Client: The site on my target, a bacterial AAA domain-containing protein, combines an exposed strand edge, hydrophobic side chains and scattered charges. How can a 64-residue minibinder satisfy backbone hydrogen bonds, cover nonpolar surface and accommodate those charges all at once?

The target sequence: METVNRILQEKITARIAPNKAVLIFGARRVGKTVMMRKIVDNYSGRTMMLNGEDYDTLALLENRSIANYRHLLDGIDLLAIDEAQNMPQIGSILKLIVDEIPGISVLASGSSSFDLLNKTGEPLVGRSTQFLLTLKSASNLNGNLNCSKELEHYAS

The starting binder: MPRVLGFRLRAKSLADAARQLARLLRERPGERKLSVEFWSDGRTIILTAERRGNSIDISVRRKR

A model of the two together, with the target as the first chain:
Amino acid sequence: METVNRILQEKITARIAPNKAVLIFGARRVGKTVMMRKIVDNYSGRTMMLNGEDYDTLALLENRSIANYRHLLDGIDLLAIDEAQNMPQIGSILKLIVDEIPGISVLASGSSSFDLLNKTGEPLVGRSTQFLLTLKSASNLNGNLNCSKELEHYAS
Amino acid sequence: MPRVLGFRLRAKSLADAARQLARLLRERPGERKLSVEFWSDGRTIILTAERRGNSIDISVRRKR
């Protein structure tokens, strides 16, 4: 379990890059939040983390303007958003951030139906790498083994 | 144990306040958490910056 988690963390971390987004999808029980925290804890840059389960906190992102995000992210190297699917139009928000905030990297988690990113050629086409994190329900007699399906996605 | 500190900021927006608070926390390496409150739309809003490992976690709460 820990060895598999460390390998997945390293794969995800390797895709974090300026002006790109890394998206982690999966069901609630797969441990996305723990994995995100470990990745952030080992990241060498300055990180701002927002908990998307806290709806009031998502108000920080509501004003979809370049000026708003420049203010919010001044001096920040990595924006991490847990449960980002709770933010309306999160795909468009992240696109604006990735495109317009020089040097920013984004790491976000959400449900596998991250529908805020999808409708018409996904706002993050060419701007993101996506990972699906799943539990392998039949593969381990000693407990759940987290398996991931690595997706590199430039959208359709 | 680190103490929660409250004070007031003059800021142009919630995002600007979050930026200022995060900057203040970074400038105070002995502090783990800083909070500010404002009055907005008939409610008190509490903005908190908390050092958690290598990140600064930003949260917002509204008092009813």

Consultant: It begins by pairing its third strand with the target's strand and laying its helix alongside. All structures and outcomes here are computed predictions, with no laboratory measurement behind them. Each candidate is built on, and compared with, the best design so far.

Client: What about p.Arg23Ser in the binder's helix with p.Arg62Trp in its third strand?

Consultant: Arg23 forms a salt bridge with the target's Asp74, while Arg62 meets the target's Asp56 through a salt bridge, packing and a backbone hydrogen bond. The pair brings a large predicted loss, with no reliable binding arrangement, and is dropped. Removing both positive charges may undo the anchoring, though neither replacement can be blamed individually.

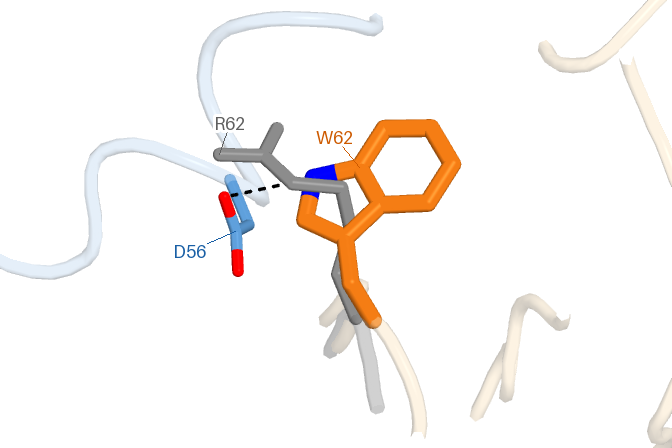
The p.Arg62Trp replacement near target Asp56, with the old side chain gray, the new one orange and target residues blue. Each close-up shows one of several predicted models, with close polar atoms joined by dashes; the description keeps to bonds found in a majority of the models.

Client: And p.Ala22Ile, in the helix?

Consultant: Ala22 has no consistent contact with the target. The candidate outperforms in silico and is carried forward. Ile22 just grazes the target's Met48; elsewhere, binder Arg26 gains a hydrogen bond to the backbone of target Gly75, and binder Asn54 leaves target Asp41. The larger hydrophobic side chain may help seat the helix.

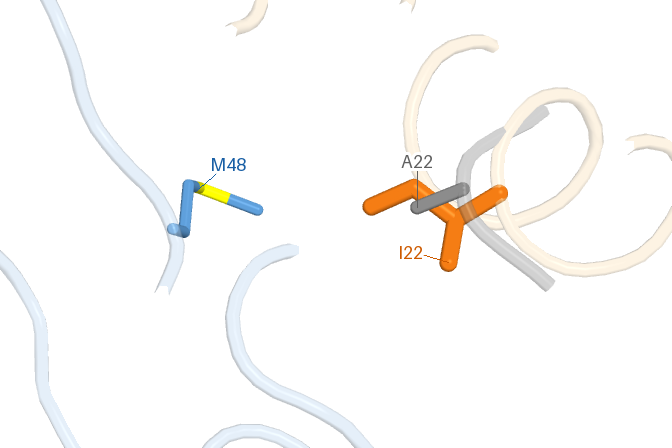
The p.Ala22Ile replacement beside target Met48.

Client: What does p.Asn54Asp do in the loop before the third strand?

Consultant: Asn54 hydrogen-bonds to the backbone of target Tyr43 and pairs, backbone to backbone, with target Thr47. Aspartate is expected to hurt badly, leaving no dependable model of the complex, so asparagine stays. Exchanging an amide that donates hydrogen bonds for a negative charge probably sits poorly among backbone carbonyls.

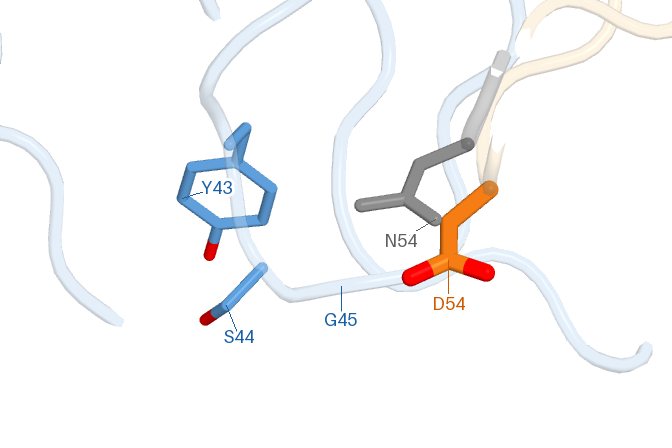
The p.Asn54Asp replacement near target Tyr43, Ser44 and Gly45.

Client: How does p.Asp16Ser fare?

Consultant: Asp16, in the helix, only brushes the target's His71. Serine underperforms in silico and is rejected. It brushes the same histidine, so the contacts do not explain the difference.

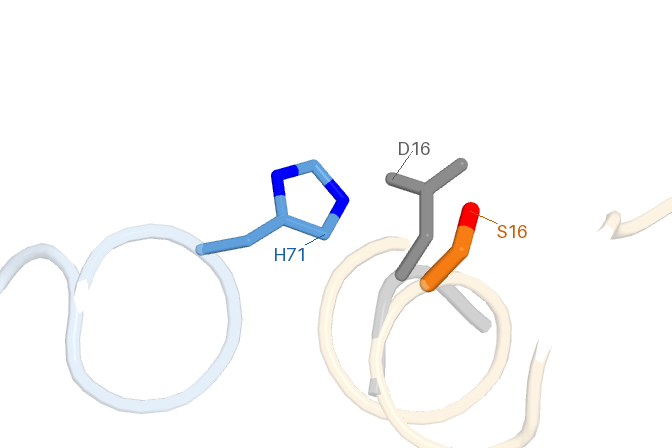
The p.Asp16Ser replacement beside target His71.

Client: Does changing the branching with p.Ile58Leu matter?

Consultant: Ile58, in the third strand, rests against the target's Met48 and Leu60 and pairs with the backbone of its Met49. The result is a predicted gain, and leucine is kept. It preserves those contacts and also reaches target Leu50. Branching farther from the backbone may fit this hydrophobic patch better in this setting.

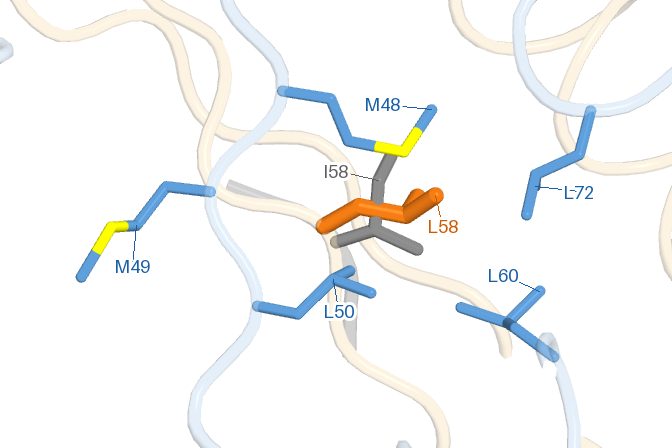
The p.Ile58Leu replacement among target Met48, Met49, Leu50, Leu60 and Leu72.

Client: What about p.Ser55Leu, at the start of that strand?

Consultant: Ser55 lies against the target's Thr47. The prediction is essentially unchanged, so serine remains. Leucine adds contact with target Val40, while binder Asn54 trades its hydrogen bond to target Tyr43 for packing against target Gly45. These changes may cancel.

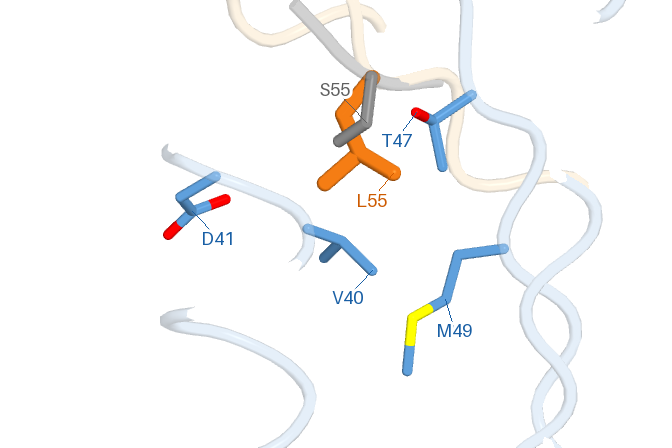
The p.Ser55Leu replacement near target Val40 and Thr47.

Client: And p.Ser55Val together with p.Ile56Val?

Consultant: Ser55 still touches target Thr47, and Ile56 pairs with the backbone of target Thr47 and Met49. This combination is expected to help and becomes the best design so far. Val55 adds target Val40, Val56 maintains the pairing, and binder Arg52 now leans on target Asp41. Valine favors strands, which may steady this edge. Reaching Val40 did not suffice for leucine, however, and neither replacement can take sole credit.

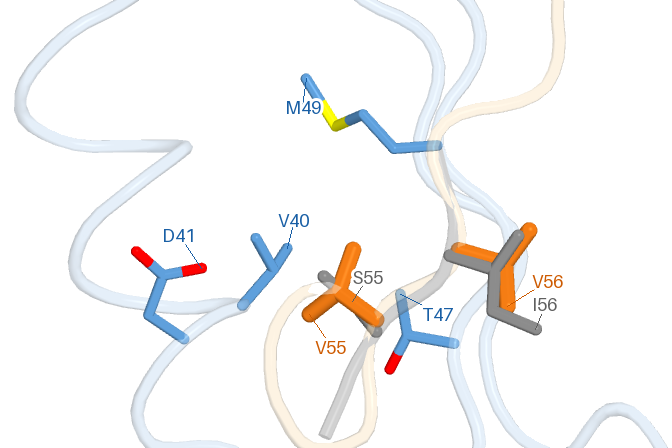
The p.Ser55Val and p.Ile56Val replacements near target Val40, Thr47 and Met49.

Client: What happens with p.Arg26Phe in the helix?

Consultant: Arg26 presses against the target's Arg46, bringing positive charges together. The candidate performs comparably in silico and is not adopted. Phenylalanine keeps the contact without the repulsion, and binder Ile22 reaches target Ile76, but binder Arg52 and Asn54 lose contacts. The like charges may cost little.

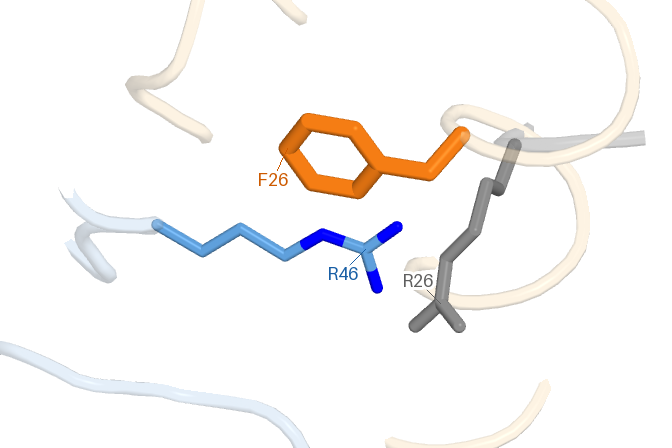
The p.Arg26Phe replacement beside target Arg46.

Client: Does reversing a charge with p.Glu50Arg register?

Consultant: Glu50, in the second strand, has no regular partner on the target. No real change is predicted, and glutamate stays. Arginine finds no partner either, presumably because the position lies outside the interface.

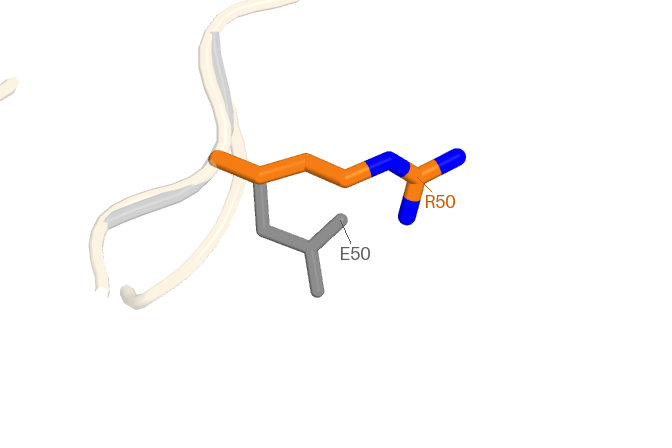
The p.Glu50Arg replacement, with no target residue near enough to draw.

Client: And p.Trp39Arg, in the first strand?

Consultant: Trp39 makes no lasting contact with the target. The replacement is expected neither to help nor to hurt, and is set aside. Arg39 also stays clear, suggesting that the interface depends little on this side chain.

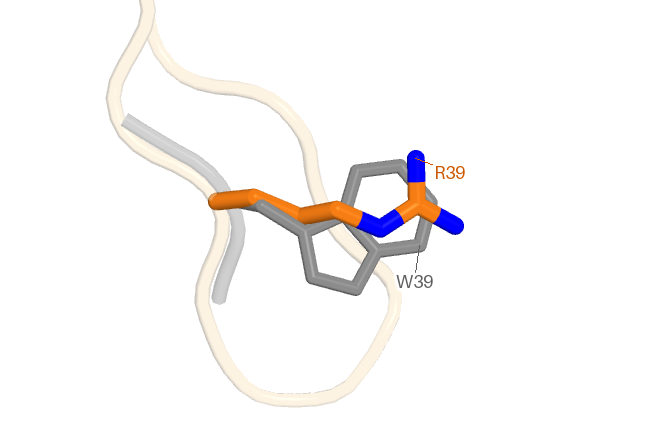
The p.Trp39Arg replacement, with no target residue in drawing range.

Client: How about p.Arg26Gln?

Consultant: Here the starting point is again Arg26 against target Arg46. Glutamine comes out level in silico, so arginine remains. Gln26 loses steady contact altogether; binder Asp16 gains a hydrogen bond to target His71, while binder Ala15 and Asn54 lose contacts. Touching Arg46 appears dispensable.

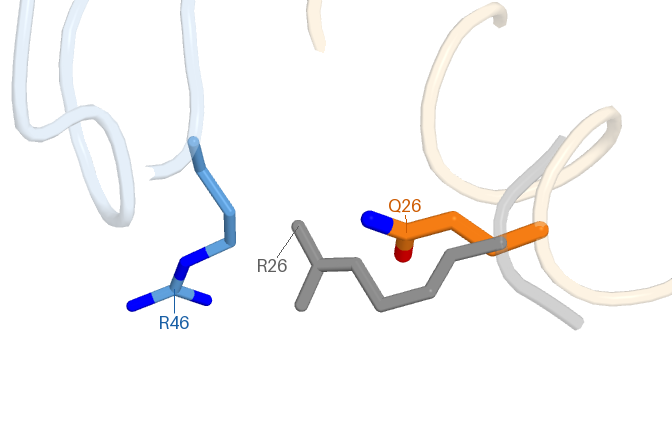
The p.Arg26Gln replacement near target Arg46.

Client: What if p.Arg19Phe accompanies p.Leu58Ile?

Consultant: Arg19, in the helix, lies against the target's His71 and Asp74; Leu58 covers its Met48, Leu50 and Leu60. The predicted outcome is about the same, and neither replacement is kept. Phe19 retains arginine's partners, while Ile58 keeps the backbone pairing but packs only against target Leu60. Phenylalanine might offset the thinner packing, or leucine's advantage may depend on context.

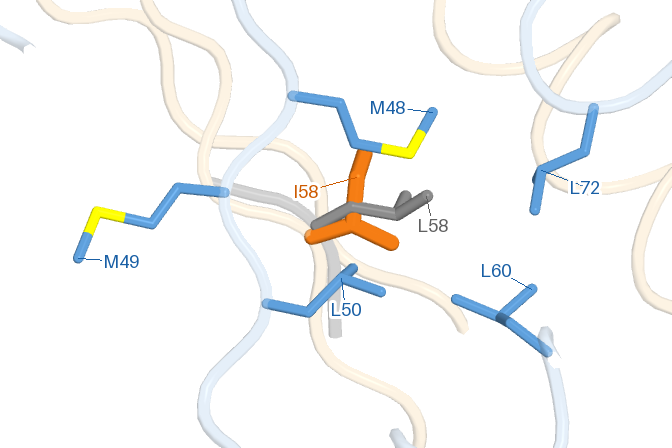
The p.Leu58Ile replacement among target Met48, Met49, Leu50 and Leu60.

Client: What comes of p.Arg52Trp, in the second strand?

Consultant: Arg52 forms a salt bridge with the target's Asp41 but also sits near its positive Arg37. There is no appreciable predicted gain or loss, so arginine stays. Tryptophan holds no steady contact, and losing attraction and repulsion together may balance out.

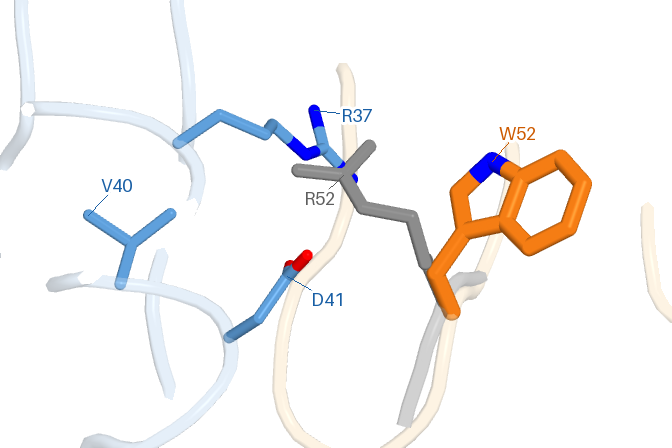
The p.Arg52Trp replacement near target Arg37, Val40 and Asp41.

Client: And p.Ala18Ser with p.Arg61Leu?

Consultant: Ala18, in the helix, lightly touches the target's Leu60 and Leu72; Arg61, in the third strand, skims its Asp56. The pair is neutral in silico and goes no further. Ser18 additionally grazes target Met48, and Leu61 still skims Asp56. Such glancing contacts probably contribute little, and the shifts elsewhere run both ways.

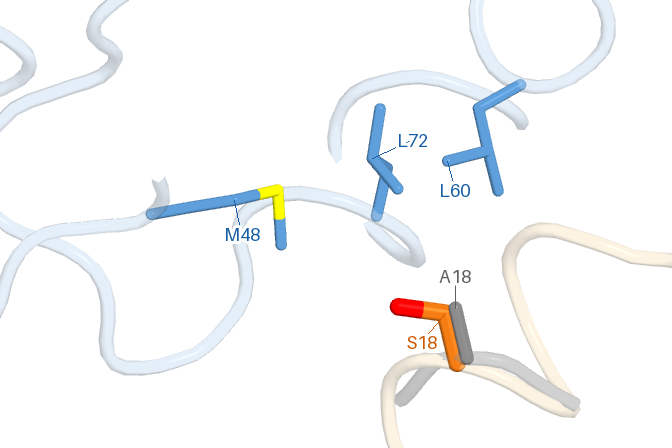
The p.Ala18Ser replacement near target Met48, Leu60 and Leu72.

Client: What about p.Ser13Leu with p.Val60Tyr?

Consultant: Ser13, in the loop before the helix, is marginally in touch with target His71. Val60, in the third strand, nestles against the target's Asp56, Thr57 and Leu60, with a backbone hydrogen bond to Thr57. The candidate underperforms severely in silico and is discarded. No trustworthy placement emerges. Tyrosine may be too bulky for valine's niche, although Leu13 could contribute.

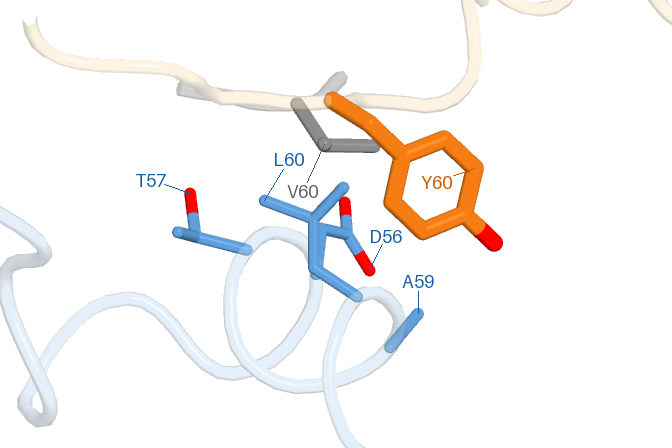
The p.Val60Tyr replacement laid onto the earlier design's pose, near target Asp56, Thr57, Ala59 and Leu60.

Client: How does p.Ile45Trp turn out?

Consultant: Ile45, in the second strand, makes no sustained contact with the target. Tryptophan delivers a predicted gain and is carried forward. Its ring reaches target Ala59, plausibly extending the nonpolar interface. Binder Arg19 also gains a salt bridge with target Asp74, and binder Arg62 a backbone hydrogen bond to target Asp56, though binder Arg52 stops packing against target Asp41.

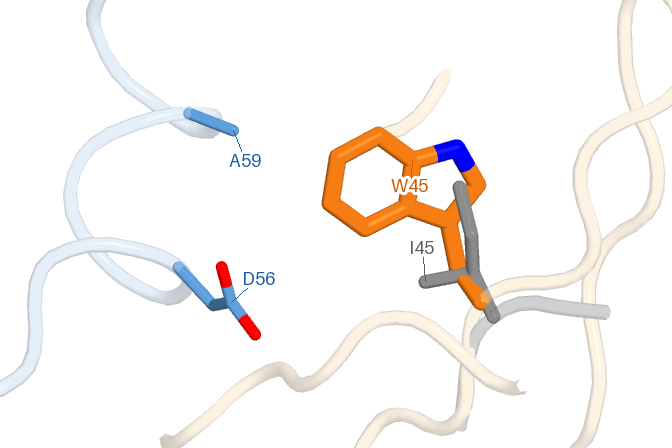
The p.Ile45Trp replacement near target Asp56 and Ala59.

Client: On that design, what about combining p.Arg26Phe and p.Trp39Arg?

Consultant: Arg26 lies against target Arg46 and hydrogen-bonds to the backbone of target Gly75; Trp39 has no steady partner. Together they leave the prediction much as it is, as each does alone, and are not retained. Phe26 keeps the packing and Arg39 stays away. Relief from repulsion may compensate for the missing hydrogen bond.

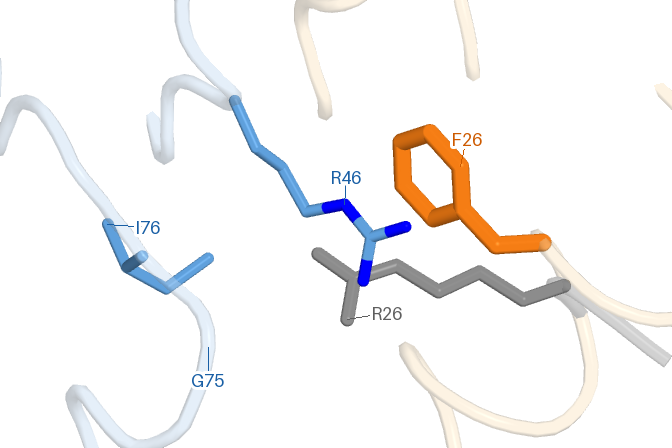
The p.Arg26Phe replacement near target Arg46, Gly75 and Ile76.

Client: And p.Ala15Ile, in the helix?

Consultant: Ala15 sits against the target's Asn68 and Leu72. Isoleucine is expected to hurt, so alanine stays. Ile15 adds target Leu60 and His71, and binder Arg19 gains contacts too, but binder Arg23 loses its salt bridge with target Asp74 and binder Trp45 leaves target Ala59. The extra bulk probably shifts the binder, trading useful contacts for less useful ones.

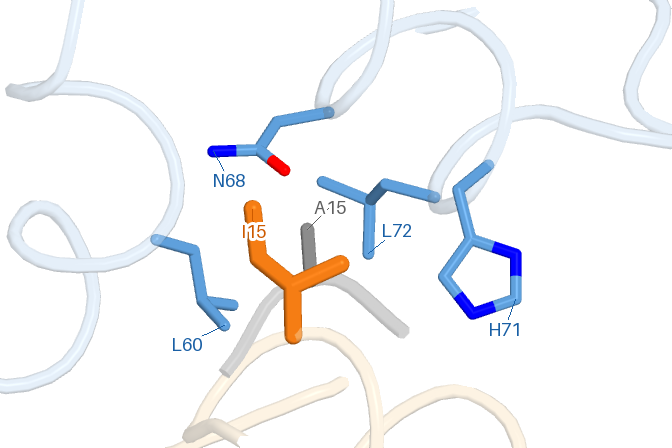
The p.Ala15Ile replacement among target Leu60, Asn68, His71 and Leu72.

Client: Which design is best overall?

Consultant: The one carrying p.Ala22Ile, p.Ile45Trp, p.Ser55Val, p.Ile56Val and p.Ile58Leu. It represents a large predicted gain over the start, with a confidently modelled interface.

Its sequence: MPRVLGFRLRAKSLADAARQLIRLLRERPGERKLSVEFWSDGRTWILTAERRGNVVDLSVRRKR

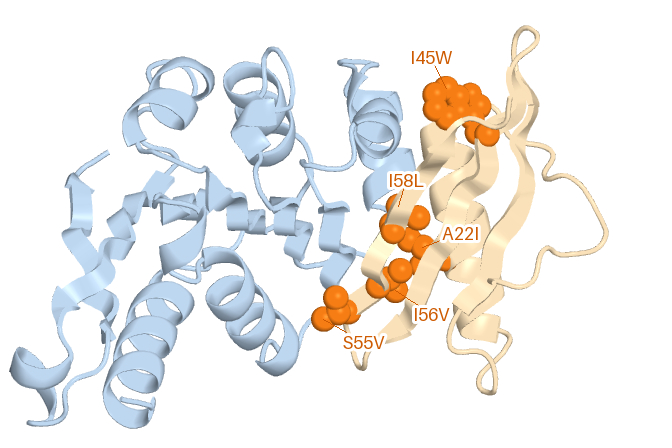
The whole final complex, with the target pale blue, the binder pale orange and side chains that differ from the start as orange spheres.

Client: So what does this target want from a binder?

Consultant: The predictions favor a strand that pairs with the target's Thr47 and Met49, with valines at binder positions 55 and 56 and a neutral amide at 54. They favor fitted hydrophobic side chains: binder Leu58 over target Met48, Leu50 and Leu60, a compact binder Val60 beside target Thr57, and binder Ile22 near target Met48. Binder Trp45 joins binder Leu14 on target Ala59.

Around that core, the favored design keeps binder Asp16 and sets binder Arg19 and Arg23 against target Asp74, with binder Arg62 against target Asp56. Binder positions 26, 39, 50 and 52 tolerate the replacements tried. The predictions argue against a negative charge at binder position 54, a bulky branched side chain at 15, removing Arg23 and Arg62 together, and combining tyrosine at 60 with leucine at 13.